The target is a bacterial OmpA family protein.

Target sequence: NGRARLDGINFDFSSARLQPESEPLLKQVAAMLNGHPDWTLTLEGHTDNVGGEAYNQRLSEQRAAAVVASLVAQGVDAKRLVSAGFGMDKPVASNDSEAGRAQNRRVEIMRK

Starting minibinder sequence: MDKLKELLKKIRGDRSYFYTVIANIEIIIQKMRKNKNNPKQKKVVKKIKKRFVKLVVNYLGEDKKPIIEKELMKLDEKGLEKLLSFLQSQ

Here is the predicted structure of the unmutated complex.
């Protein structure tokens, strides 16, 4: 399938700034890519439905780009990475509860 | 610094790439702050700066590498904060 959620990725509130506890997961992703030099990844950002569509689209794009930047800083070639944001358009859980909104606030990877 | 600002500003045409450039500058600043008194700090920062140069050169072209590398390597934390603030306003 090649698609997975990055469950250890955390950002500051209303920000694309990665929290320090995200670093161990991103080290694992970088190591995985180093072990598979022919792989490329798409990083997909997603939000819950709180806030406007334009705001969430931009935030999701910036969050996906921040993950790419972390991988680049760890030595992954930028040519192997693509980022995109989908704002609130692709929920995986109900936005009517905090638990569901937390699941929607995510970054996914897709291997090519 | 003014030459580096003008070159990086040109990346605005690709929004995702531009956000990645901005985020990388934030990471460099963060590493400088975290390792302020560590004697290995300069080596860590230099390595990340070289990876940032590669990111930017991949977009702007190899002919820009000497200028970008020269300007970036001489920036301290305050210089990078000014660069970040400038790019975030673009």

All structures and effects described here are computed, and none has been confirmed by experiment.

If Y17F/R51L is introduced, the starting design is predicted to remain by far the better binder. In that design, binder Y17 only grazes target A78, whereas R51, on the binder's third helix, hydrogen-bonds to the backbone of target A73 and lies against A73, Q74 and G75. The mutant cannot be placed reliably on the target. A leucine side chain cannot donate that bond, which is a plausible cause, although Y17F may contribute.

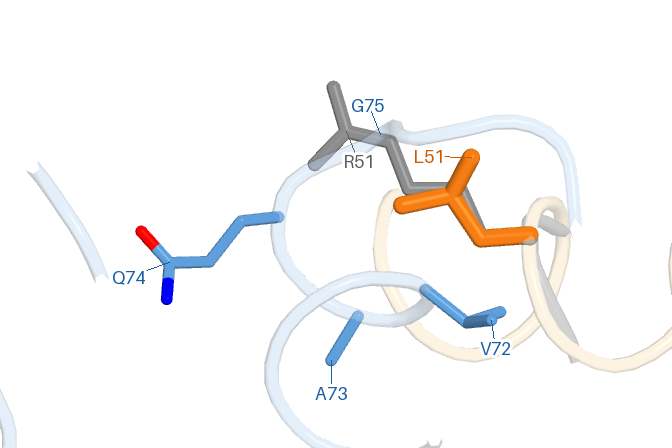
R51L overlaid on the earlier pose, with the old side chain in gray, the new one in orange and target V72, A73, Q74 and G75 in blue. Only one of the repeated predictions is pictured each time, with dashes for its possible hydrogen bonds; the description keeps to bonds found in a majority of the models.

In silico, Y19S/A23V should lower affinity sharply. Both positions lie on the binder's second helix, where Y19 rests on target E61 and Q62, and A23 on target A66. No dependable binding mode remains. Serine may leave a gap where the ring was, and valine may crowd a closely fitting site.

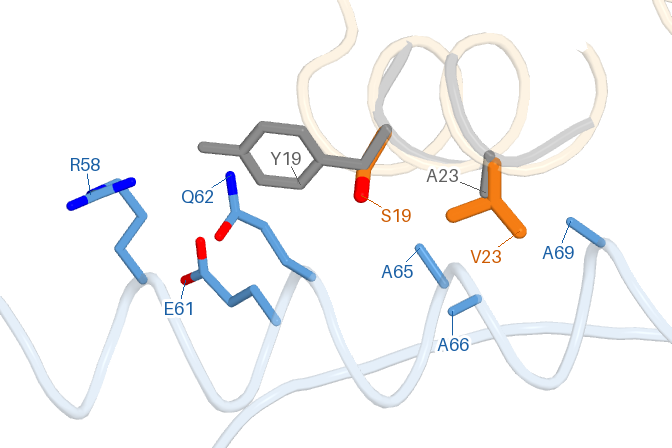
Y19S/A23V on the earlier pose, beside target E61, Q62 and A66.

If the binder takes on R33K/I48F, its engagement with the target is expected to be severely impaired. Binder R33, on the second helix, has no consistent partner, and I48, on the third, only brushes target A73. These sparse contacts do not explain why the mutant's placement becomes uncertain, though phenylalanine may be too bulky there.

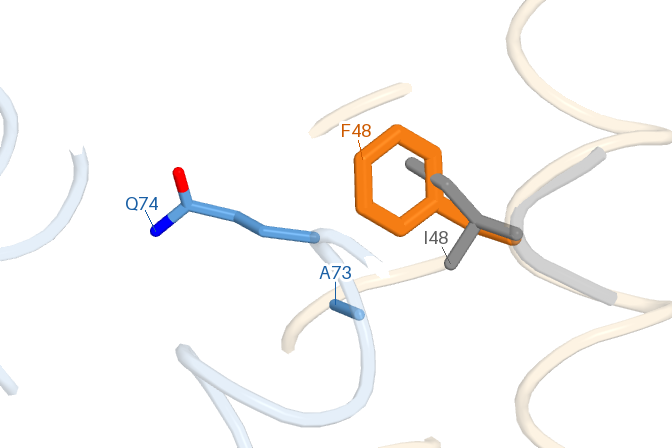
I48F on the earlier pose, near target A73 and Q74.

With R51A/D63E, predicted binding goes down steeply, and the complex is no longer well defined. Alanine removes the side chain that reached target A73 through G75. Since D63, on the binder's fourth helix, makes no lasting contact, the truncation is the likelier cause.

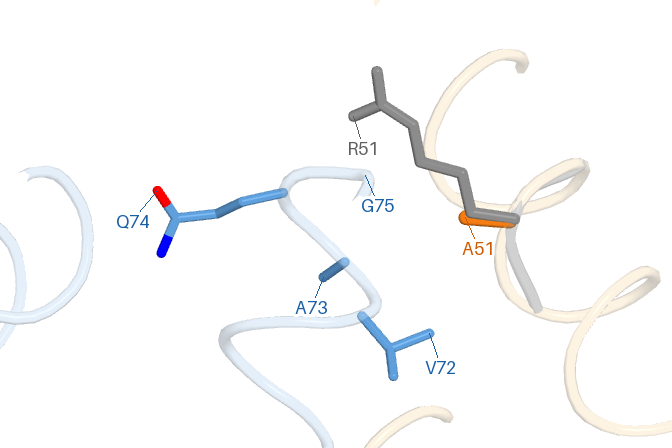
R51A on the earlier pose, facing target V72 through G75.

If the binder undergoes A23G/R51I, its complex is predicted to form far less readily. Glycine removes the methyl group that met target A66 and tends to destabilize helices, while the isoleucine side chain offers no hydrogen bond to target A73. Either could account for the lack of a credible binding mode.

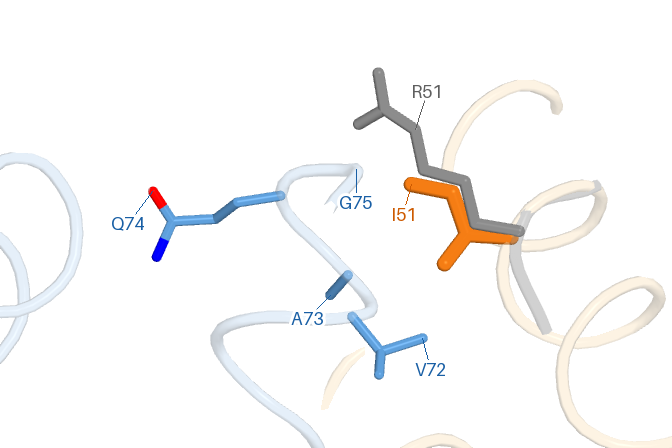
R51I on the earlier pose, with target V72 through G75.

Within the binder, R15L/K31R greatly decreases computed affinity. On the second helix, binder R15 forms a salt bridge with target E61, and binder K31 with target E23. Leucine abolishes a charge whereas arginine preserves one, so R15L is the stronger suspect, but the mutant's position is too uncertain to confirm this.

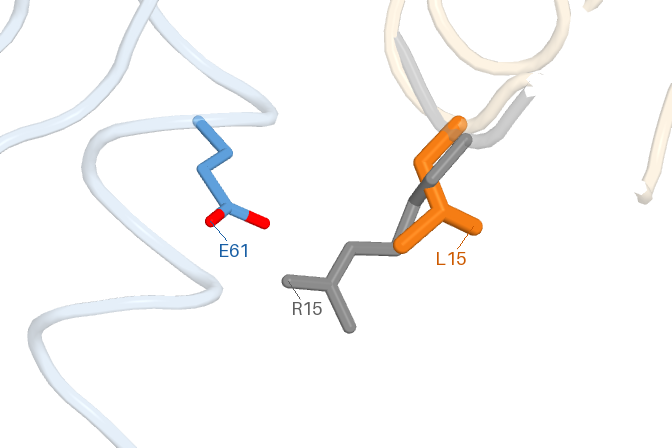
R15L on the earlier pose, opposite target E61.

If K31Q/L55Q is introduced, the starting design is expected to bind much better than the mutant. Binder K31 gives up the charge that paired with target E23, and L55, on the third helix, becomes polar where it covered target V72. No reliable complex emerges, and the electrostatic and hydrophobic effects cannot be separated.

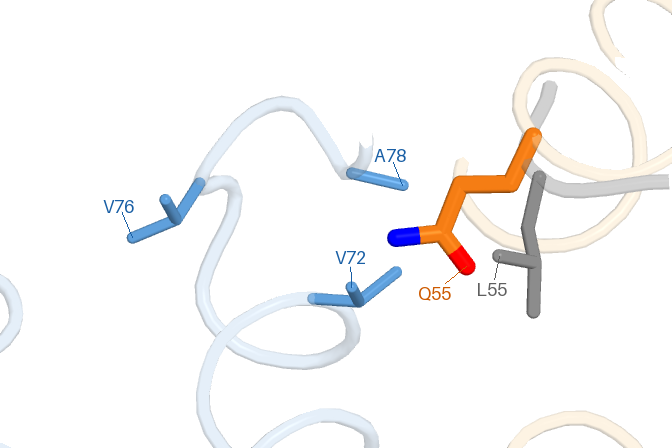
L55Q on the earlier pose, near target V72, V76 and A78.

In silico, R15K/R51P should reduce affinity drastically. Lysine could in principle still pair with target E61. Proline, however, cannot donate a hydrogen bond to target A73 and may distort the binder's third helix, making it the more probable reason that the mutant finds no settled position.

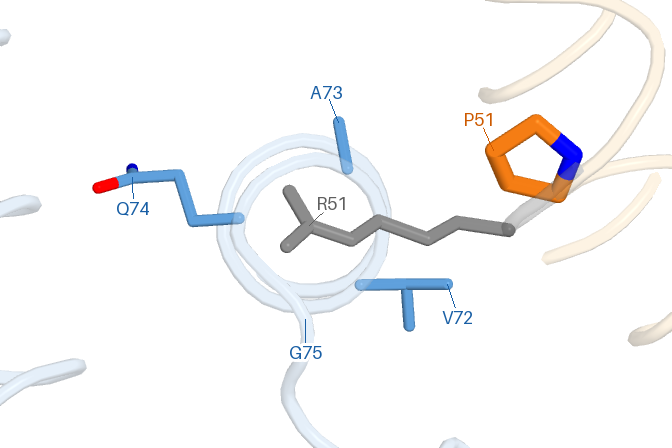
R51P with target V72 through G75.

If the binder takes on R51Q/K54R, its modelled engagement is heavily impaired. Glutamine could still donate a bond to target A73, and arginine retains the charge with which binder K54, on the third helix, meets target D77. The mutant nevertheless lacks a trustworthy placement, a result the original contacts do not readily explain.

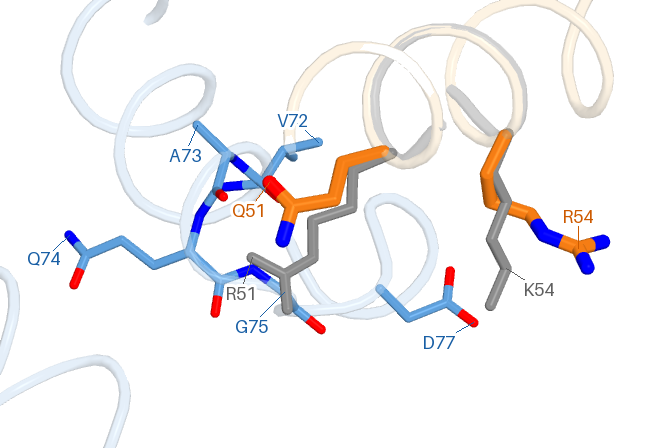
R51Q/K54R on the earlier pose, beside target V72 through G75 and D77.

With L4I/R51N, predicted binding goes up substantially, and this mutant becomes the best design so far. Binder N51 keeps the hydrogen bond to the backbone of target A73 without the broader packing of arginine, and the salt bridge between binder K54 and target D77 disappears. Position 4, on the binder's first helix, has no persistent target contact before or after. Given the earlier result with the longer glutamine, a short amide may reach the backbone with better geometry, although a contribution from L4I cannot be excluded.

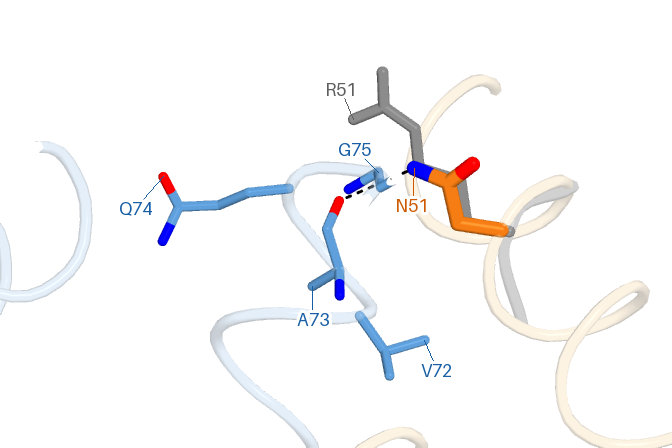
R51N with target V72 through G75.

If this new binder undergoes I48T/N58R, its complex is expected to form much less readily. On the third helix, binder I48 now sits against target A73 and binder N58 against target K79. Threonine offers less hydrophobic surface, and arginine brings a positive charge toward a lysine. Either might explain why the mutant cannot be positioned with confidence.

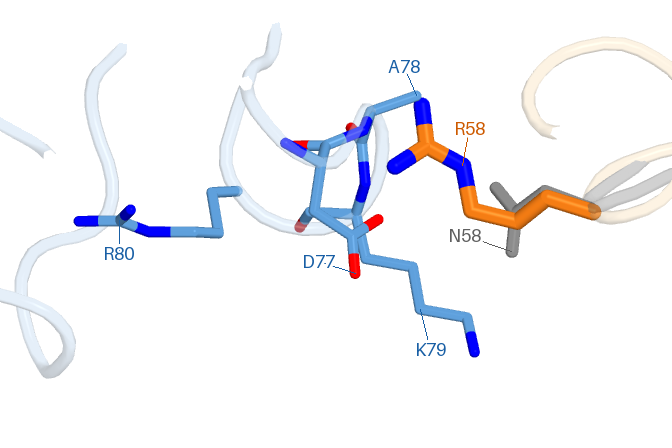
N58R on the earlier pose, near target D77, A78, K79 and R80.

Within the binder, L55F/N58Y leaves predicted affinity about the same and is not retained. The aromatic rings keep the respective contacts with target V72 and K79, and both reach target A78. Elsewhere, binder S16 loses its hydrogen bond to the backbone of target S83, and binder I27 loses contact with target A73, so gains and losses may cancel.

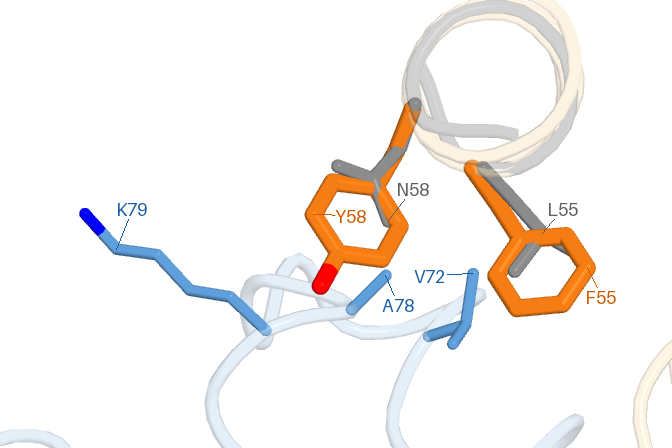
L55F/N58Y beside target V72, A78 and K79.

If S16A/N24V is introduced, the best design so far is predicted to be outperformed, and both mutations are carried forward. On the second helix, binder A16 gives up the hydrogen bond to target S83 and only skims target A65 and S83. Binder V24 lies on target A69 as asparagine did, while binder A23 loses its contact with target A66. Valine may suit this nonpolar patch better, and alanine favors helix formation, but neither mutation is tested alone.

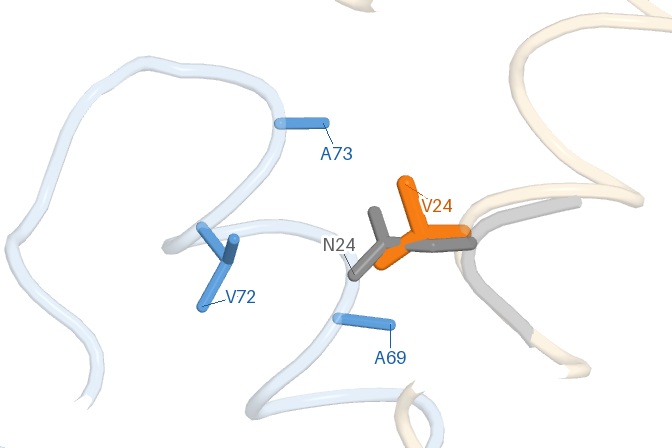
N24V near target A69, V72 and A73.

In silico, Y19M/I48A should lower affinity relative to the updated design. Binder M19 still lies against target E61 and Q62 but lacks the hydrogen bond that Y19 now makes to target R58, and binder A48 no longer reaches target A73. The salt bridge from binder K31 to target E23 is also lost. New packing of binder V24 on target V72 and binder N51 on target A73 apparently does not compensate.

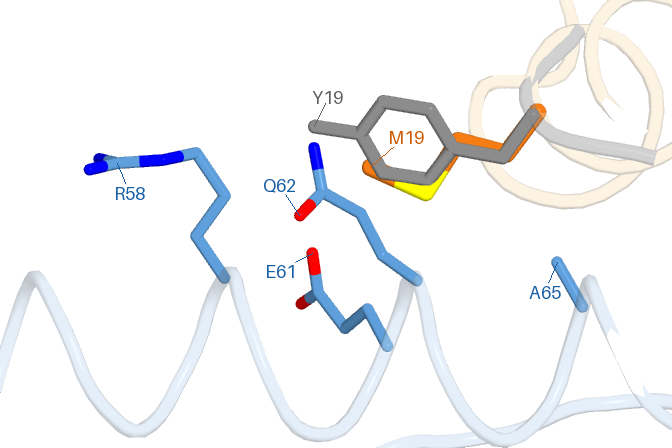
Y19M with target R58, E61, Q62 and A65.

If the binder takes on R15K/V24L, its modelled engagement is roughly preserved, and the best design so far stands. Binder K15 keeps the salt bridge with target E61 and avoids arginine's close approach to the like-charged target R58. Binder L24 extends from target A69 onto V72 and A73, binder A23 regains target A66, and binder N51 adds a hydrogen bond to the backbone of target V72. However, binder I27 and L55 lose their contacts with target A73 and V72, respectively, suggesting that packing is mostly redistributed.

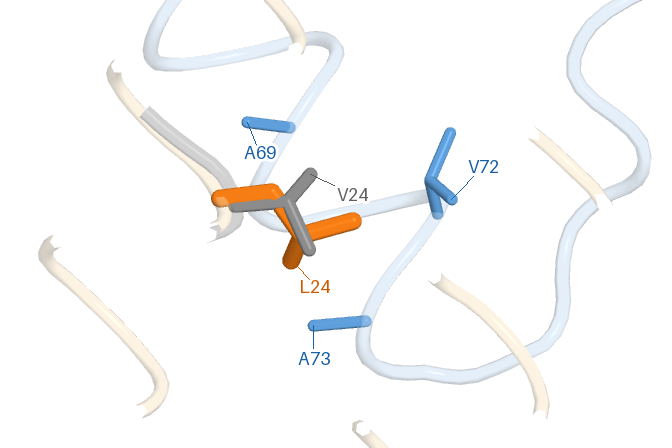
V24L beside target A69, V72 and A73.

With Y19H/Q30W, predicted binding goes down. Binder H19 retains contact with target Q62 but loses both the packing on E61 and the hydrogen bond to R58. Position 30, on the binder's second helix, merely trades a glancing contact with target R17 for one with P20. Together with the methionine mutant, this suggests that tyrosine's ring and hydroxyl matter here.

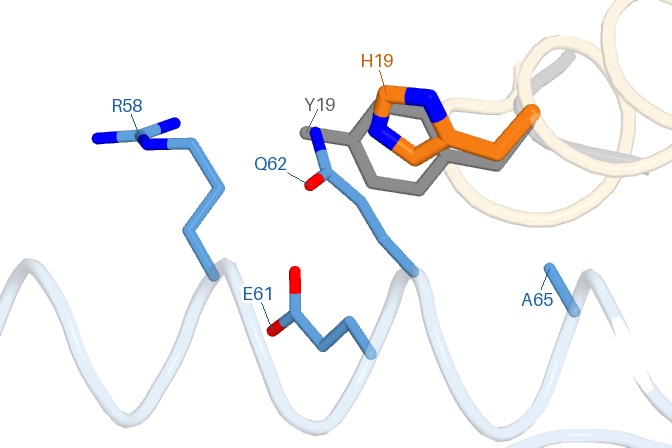
Y19H with target R58, E61, Q62 and A65.

The best design overall carries L4I/S16A/N24V/R51N. Its interface is modelled with confidence, and it is predicted to bind far better than the starting design.

Final sequence: MDKIKELLKKIRGDRAYFYTVIAVIEIIIQKMRKNKNNPKQKKVVKKIKKNFVKLVVNYLGEDKKPIIEKELMKLDEKGLEKLLSFLQSQ

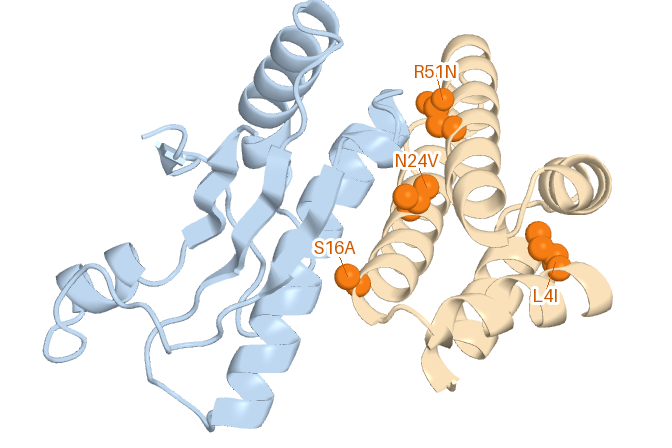
The final complex, with the target in pale blue, the binder in pale orange and the mutated side chains as orange spheres.

The predictions favor a binder whose second and third helices cover the target's small, mostly nonpolar side chains from V68 to A73. Binder T20, V24, I27, I48 and L55 supply this packing, for which modestly sized, largely hydrophobic residues appear sufficient. Mutants with larger residues at 24 or 55 bring no net gain, and every mutant replacing I48 fares worse.

Around this patch, the preferred binder has a positive charge at 15 for target E61, tyrosine at 19 for target R58, E61 and Q62, lysine at 31 for target E23, asparagine at 51 for the backbone of target A73, and a neutral residue at 58 beside target K79. The predictions argue against removing those charges, shrinking binder Y19, making 48 or 55 polar, placing a nonpolar residue or proline at 51, or putting a positive charge at 58. Because every mutation is tested alongside another, these preferences remain inferences.